Designing a minibinder against a putative snRNP Sm-like protein

The surface covered by this 90-residue minibinder centers on an exposed beta-strand edge of its target, a putative snRNP Sm-like protein. The edge offers backbone hydrogen bonds, hydrophobic side chains lie on either side of it, and polar and charged residues form the rim.

Target sequence: MDQARPLDALNRGRDKRVIIDLKNSKQFIGTLKAFDIHINTVLEDAEERVDGEAKRKLGTVFIRGDTIVSISLEK

Starting binder sequence: SNSPIEMFKELIKEGKPVTIVYIDEETDEVPSLRFIRKSKDILIVLYREDGKPELVVEVPVSEVLKFNNFEDLIAKIMGELKKNGKIVLQ

Folding the sequences together gives this model.
């Protein structure tokens, strides 16, 4: 029932740059293009960061929802 | 609304490289699988996990396109890596 509310928040971020923090302390920064009810997400023009340092530019990245700690707008 | 698995398959058909990030429930590590089109019929799949050598395997495009969820796809690729995976030399 309440899963639609997290999806409403994610819809506000659609097509915007977001920061996704993962359970292993890595971050991905990219354009939020898609997501599902399990918060599996698709980023375009994605960059992987470790300890604040850019490590890889990956293009399109599919992030499993169970890896995610938080999603925030980059602005 | 396009589902992530359908978007993944469309990018594979277009020949674009894509990466899947997931959690390994046995190790709590967060590895990645990077799919790169080698030819019309063959994908290269690169496996990365922090602190370990990168692994590579080749799989048919047709085998990857059969799946309708990431869990089964990842399991298939991990099986191929265990059986046929090779260490990427620097």

At the start, T19 and V21 in the binder's first strand pair with the backbone of target T60, F62 and R64. Binder P4, M7, F8 and L11 in the first helix join V18 and F70 around the ring of target F62. All structures and binding effects here come from calculation, not from experiment.

The first candidate is V18->L + I36->E. Binder V18 rests against target F62, while I36, in the second strand, has no stable contact with the target. Predicted affinity is higher, and both replacements carry forward. L18 still touches target F62, E36 makes no lasting contact, and binder M7 leaves target A34. Leucine may fill the space beside the ring better, though its effect cannot be separated from that of E36.

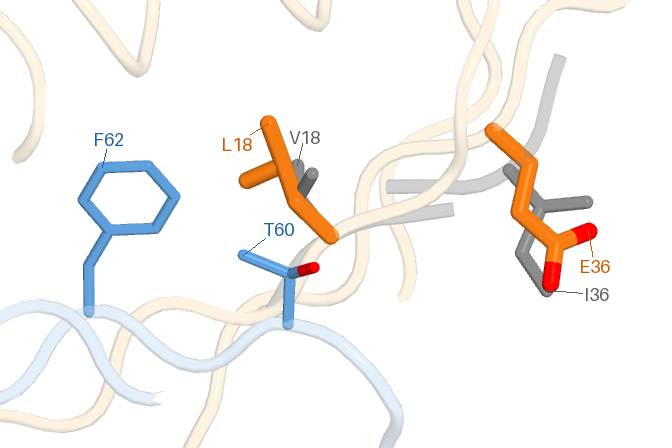
V18->L + I36->E with target T60 and F62, showing old side chains in gray, new ones in orange and target residues in blue. Here and below, any dashes link polar atoms that lie close in one sampled model; some don't hold up in repeat predictions, and the text doesn't count them.

Next comes L11->P + I20->N. Binder L11 lies against target T60 and F62, and I20, in the first strand, only grazes F62. The result is a large predicted loss, with no reliable binding pose. Proline may break the helix, and asparagine may disturb the strand's hydrophobic packing.

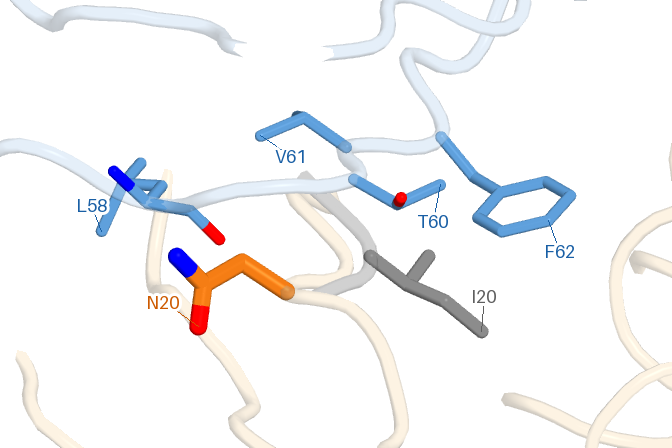
I20->N laid onto the earlier design's pose, beside target L58, T60, V61 and F62.

In L18->W + D50->Y, the binder changes a leucine touching target F62 and a loop aspartate that forms a salt bridge with target K26. This is a poorer predicted binder. W18 reaches target V42, T60 and F62, but the salt bridge disappears and binder P4 moves from target A34, F35 and D36 to F62. Crowding by tryptophan or the missing charge pair could be responsible.

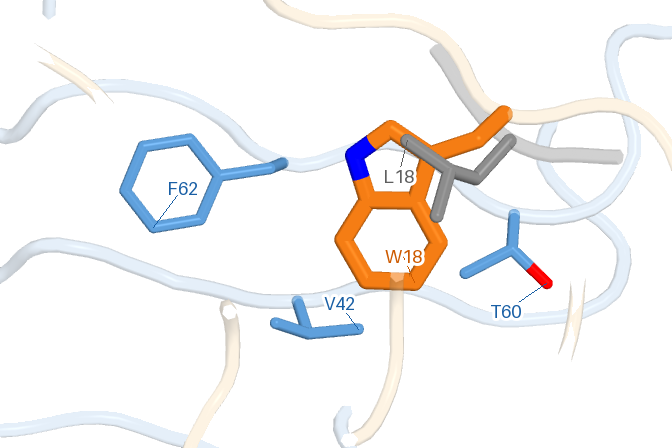
L18->W with target V42, T60 and F62.

F8->K + F70->L replaces two binder rings, in the first and third helices, that both touch target F62. The calculation strongly disfavors it. L70 keeps that contact, K8 does not, and the binder shifts, pulling its P4 off target A34, F35 and D36. A charged lysine is probably a poor substitute in this hydrophobic cluster, although L70 may contribute.

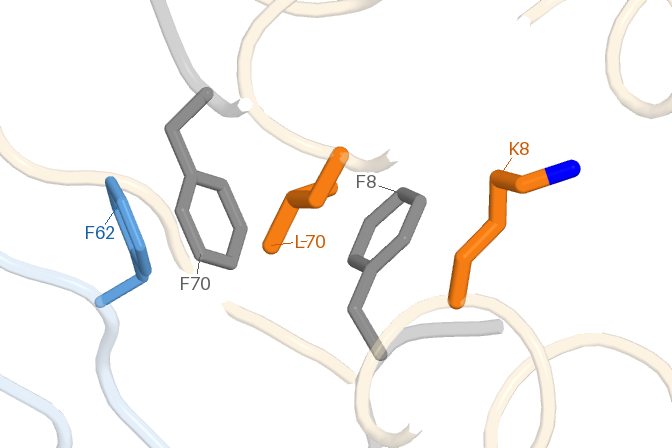
F8->K + F70->L around target F62, with the old binder laid onto the new pose.

L18->R alone changes the binder leucine beside target F62. Predicted affinity is much lower, and the model cannot place the binder with confidence. The likely cause is the cost of burying a charge among nonpolar side chains.

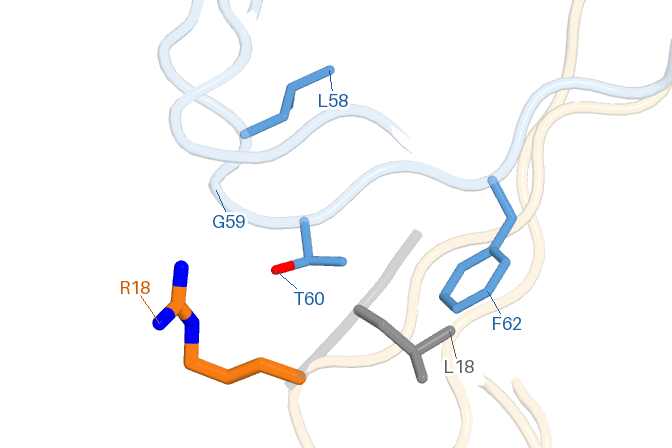
L18->R with target L58, G59, T60 and F62.

L18->Q + R48->V alters the same neighbor of target F62, along with a third-strand arginine that lies against the similarly charged target R56. A large predicted loss follows, again without a dependable pose. Together with the arginine result, this suggests that binder position 18 needs to be nonpolar, though V48 may share the blame.

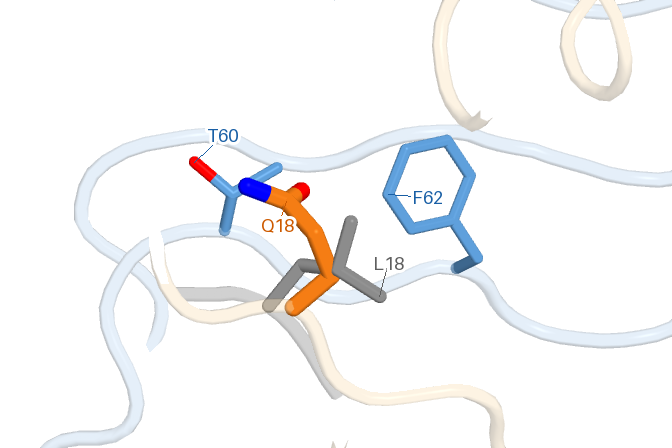
L18->Q with target T60 and F62.

Out in a binder loop, V30->S replaces a valine that touches target N24 and T67. The replacement is predicted to be harmful. Serine makes hydrogen bonds to target N24 and K26, while binder V21 trades target I63 for V61. Hydrogen bonds at the rim compete with water, so they may not repay the lost packing.

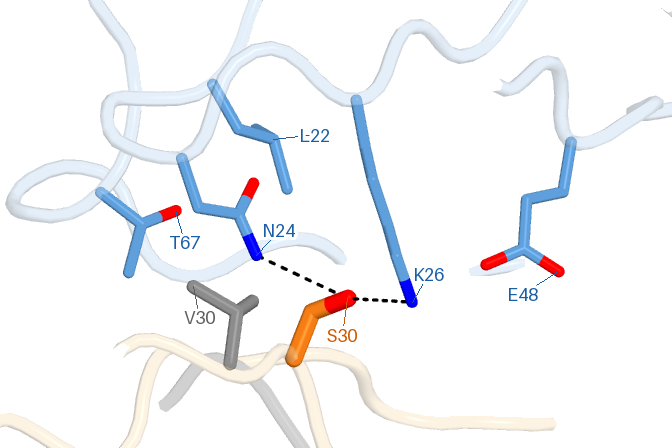
V30->S among target L22, N24, K26, E48 and T67.

V30->I + I74->V changes that same valine next to target N24 and T67, plus a third-helix isoleucine resting on target R64. Predicted affinity is about the same, and the pair is not kept. I30 adds contacts with target L22 and K23, whereas V74 falls short of target R64. A gain at one site may be cancelling a loss at the other.

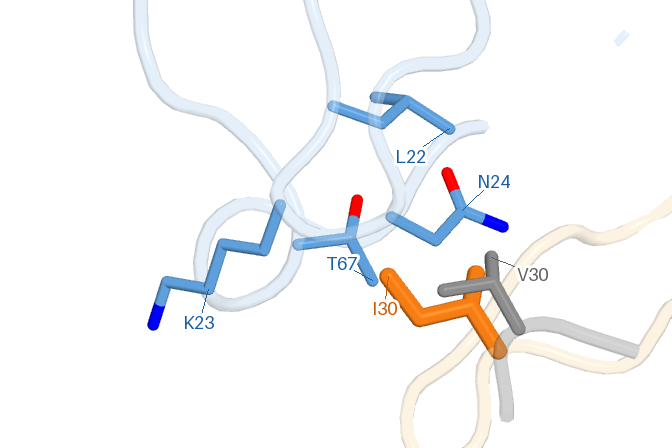
V30->I with target L22, K23, N24 and T67.

Both replacements in I42->R + R48->G fall in the binder's third strand, where I42 has no stable target contact and R48 lies against target R56. This is a much poorer predicted binder. Neither new residue engages the target, binder I74 leaves target R64, and binder D50 sits near the like-charged target E48. Glycine in a strand and a charge in place of isoleucine could each unsettle the binder's own fold.

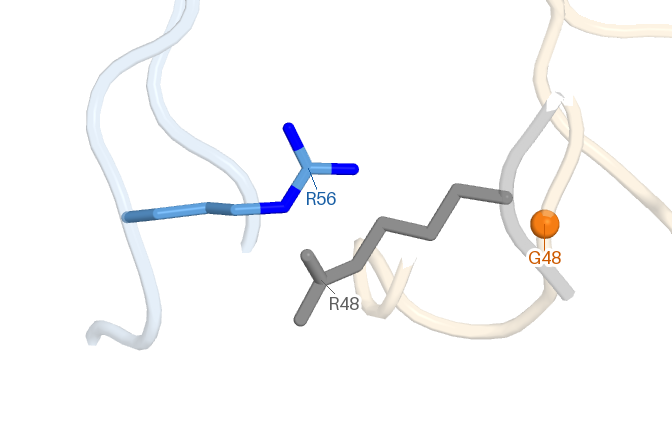
R48->G beside target R56.

V30->I now appears alone, at the loop position touching target N24 and T67. It brings a predicted gain and joins L18 and E36 in the best design so far. Isoleucine keeps both contacts and adds target K23, so its extra carbon probably improves the fit. The comparison also suggests that I74->V offsets this benefit in the earlier pair.

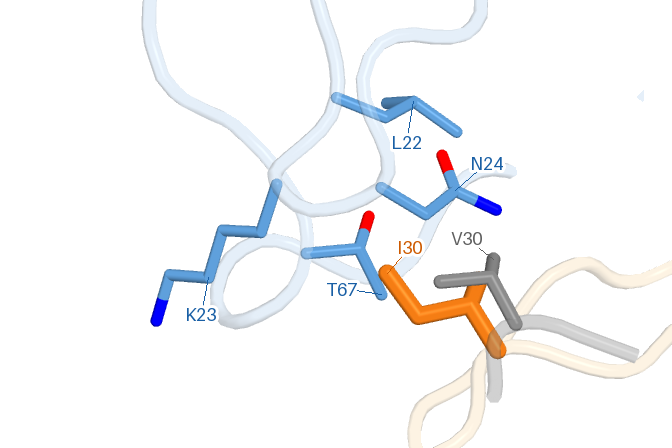
V30->I on its own, with target L22, K23, N24 and T67.

The next candidate is P4->K + T19->E. Binder P4 nestles against target A34, F35, D36, N40 and V42, and T19 pairs with the backbone of target T60 and F62. Predicted affinity is lower. E19 keeps the pairing and adds a salt bridge to target R56, but K4 abandons proline's patch for target F62, which loses binder M7, F8 and L11. The disturbed helix packing seems to outweigh the new charge pair.

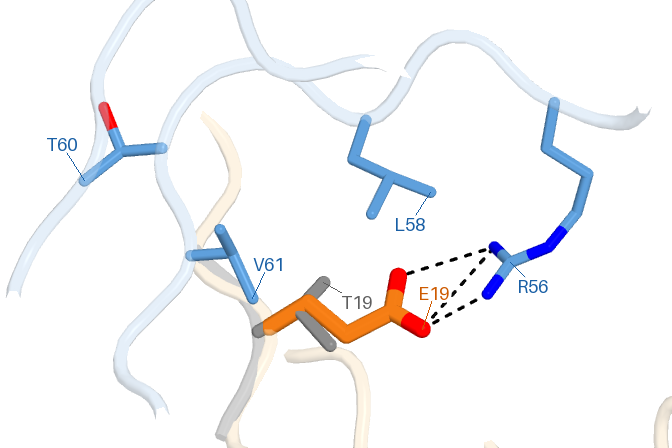
T19->E with target R56, L58, T60 and V61.

T19->F + I20->K changes adjacent binder residues, one paired with target T60 and F62, the other just brushing target F62 and R64. It is disfavored by the calculation. The pose shifts: K20 takes over the backbone bonds, F19 covers target V42, T60 and F62, and binder M7 and F8 lose that ring. The strand appears to slip by one residue, putting F19 in competition with the helix.

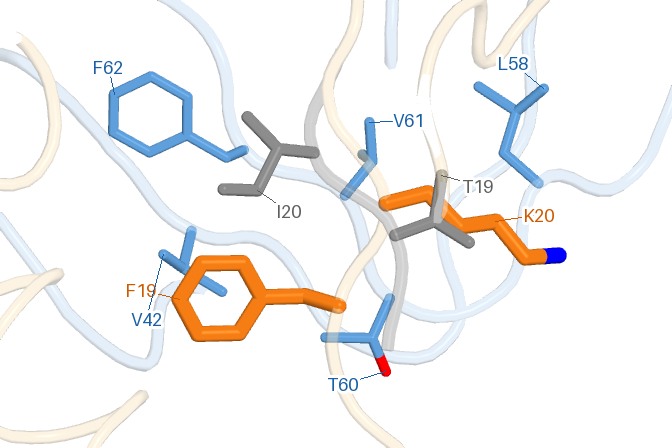
T19->F + I20->K with target V42, T60 and F62, the old binder laid onto the new pose.

I23->V + I30->V shortens two binder loop residues, the first touching target D66 and the second target K23, N24 and T67. The predicted loss is large. V30 gives up target K23, while V23 touches target D66 and T67. Undoing the gain at position 30 probably accounts for part of the drop, but the contacts do not explain its size.

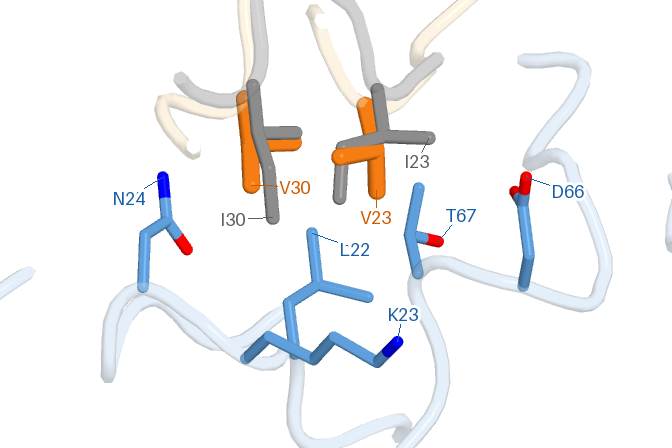
I23->V + I30->V with target L22, K23, N24, D66 and T67.

In Y22->F + I23->E, the original loop residues rest on target R64 and D66, respectively. The pair is predicted to be harmless, with no clear benefit, and is not adopted. F22 still touches target R64, suggesting that the tyrosine hydroxyl is dispensable. E23 forms a salt bridge with target K23 but sits near the negative target D66.

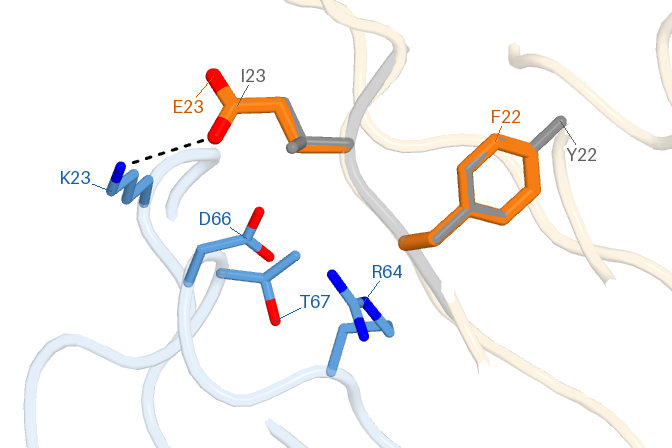
Y22->F + I23->E with target K23, R64, D66 and T67.

Back in the first helix, M7->E + L11->T replaces a methionine touching target V42 and F62 and a leucine touching target T60 and F62. The candidate is a poorer predicted binder. E7 keeps its contacts and adds target K33, but approaches the negative target E44. T11 loses target F62, and binder D50 loses its salt bridge to target K26. This helix face probably does better with nonpolar side chains.

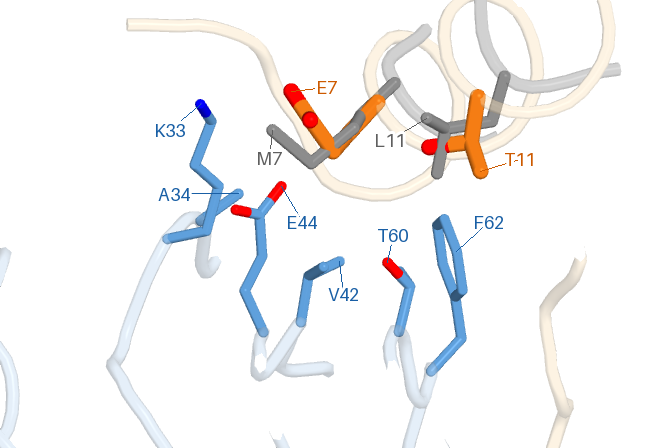
M7->E + L11->T with target K33, V42, E44, T60 and F62.

I23->E by itself replaces the binder isoleucine against target D66. Predicted affinity is essentially unchanged, so isoleucine stays. Glutamate again pairs with target K23 while lying close to target D66, and the attraction and repulsion plausibly balance.

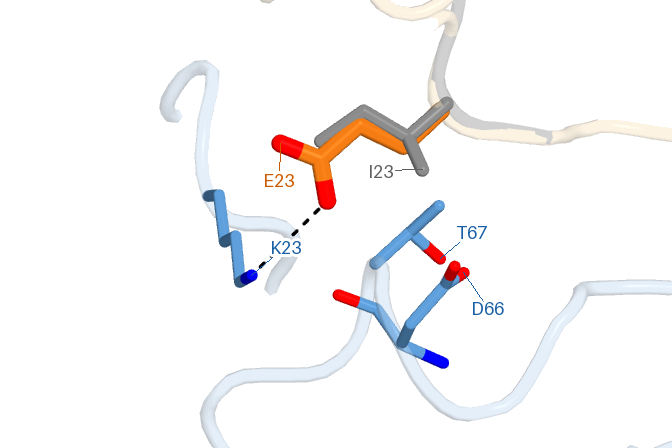
I23->E with target K23, D66 and T67.

P4->Y + I30->Q changes the binder proline on the patch around target F35 and the isoleucine against target K23, N24 and T67. The combination is predicted to be very harmful. Y4 forms hydrogen bonds with target D36 and reaches target F62, but binder M7, F8 and L11 lose that ring, and Q30 loses target K23. As with lysine, a larger residue at position 4 may pry the helix away, although neither is tested alone.

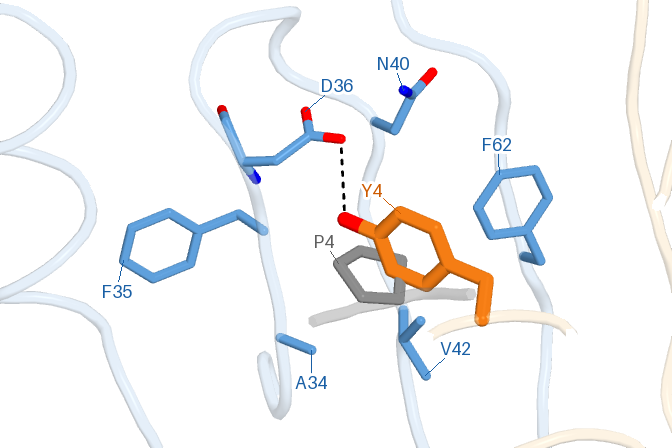
P4->Y with target A34, F35, D36, N40, V42 and F62.

In V21->I + F70->Q, the binder's strand valine touches target F28 and I63, and its third-helix phenylalanine touches target F62 and R64. The calculation favors this candidate, and both replacements are kept. I21 retains its backbone bonds and packing and adds target V61. Q70 leaves target F62 but forms a hydrogen bond with target R64, and binder I20 settles against F62. Fuller packing, the new hydrogen bond or both may explain the gain.

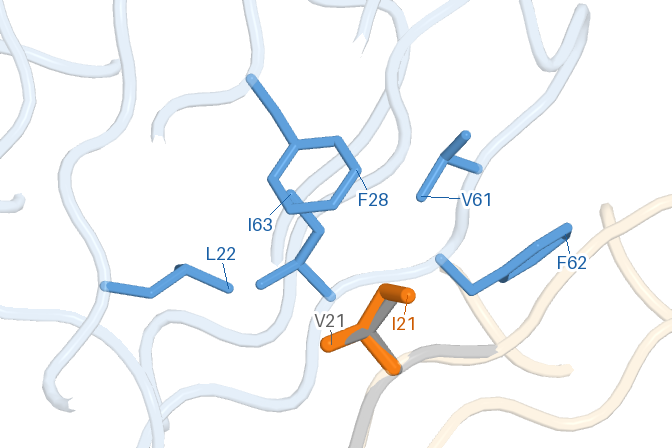
V21->I with target L22, F28, V61, F62 and I63.

The best design overall therefore carries V18->L + V21->I + V30->I + I36->E + F70->Q. It is a far better predicted binder than the start, and its interface is modelled with confidence.

Final binder sequence: SNSPIEMFKELIKEGKPLTIIYIDEETDEIPSLRFERKSKDILIVLYREDGKPELVVEVPVSEVLKFNNQEDLIAKIMGELKKNGKIVLQ

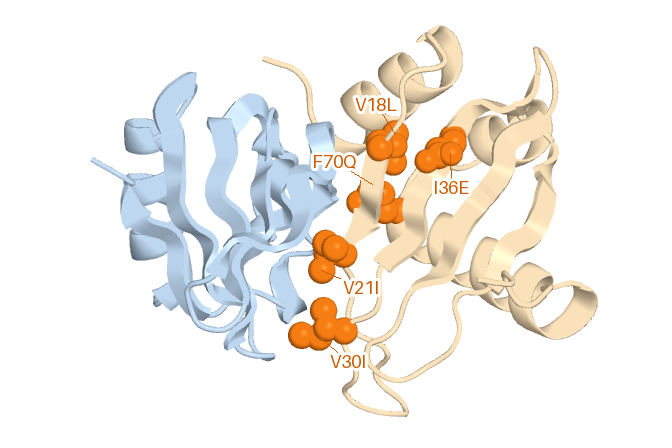
The whole final complex, with the target pale blue, the binder pale orange and side chains that differ from the start as orange spheres.

Against this target, the predictions favor a binder strand that pairs through positions 19 and 21 with target T60, F62 and R64, and a nonpolar cluster of binder M7, F8, L11 and L18 around target F62. They prefer a compact proline at binder position 4 and a medium-sized hydrophobic residue at 18. At 30, isoleucine does better than valine, and valine better than serine. Binder I21 and Q70 are favored as a pair, while position 22 accepts either tyrosine or phenylalanine and 23 tolerates glutamate.

The calculations argue most directly against a positive charge at binder position 18 and a small polar residue at 30. Combined replacements also caution against bulk at 4, 18 or 19, polar residues on the first helix's contact face, and proline at 11 or glycine at 48. A new salt bridge or hydrogen bond is not favored when it comes at the expense of that helix's packing on target F62.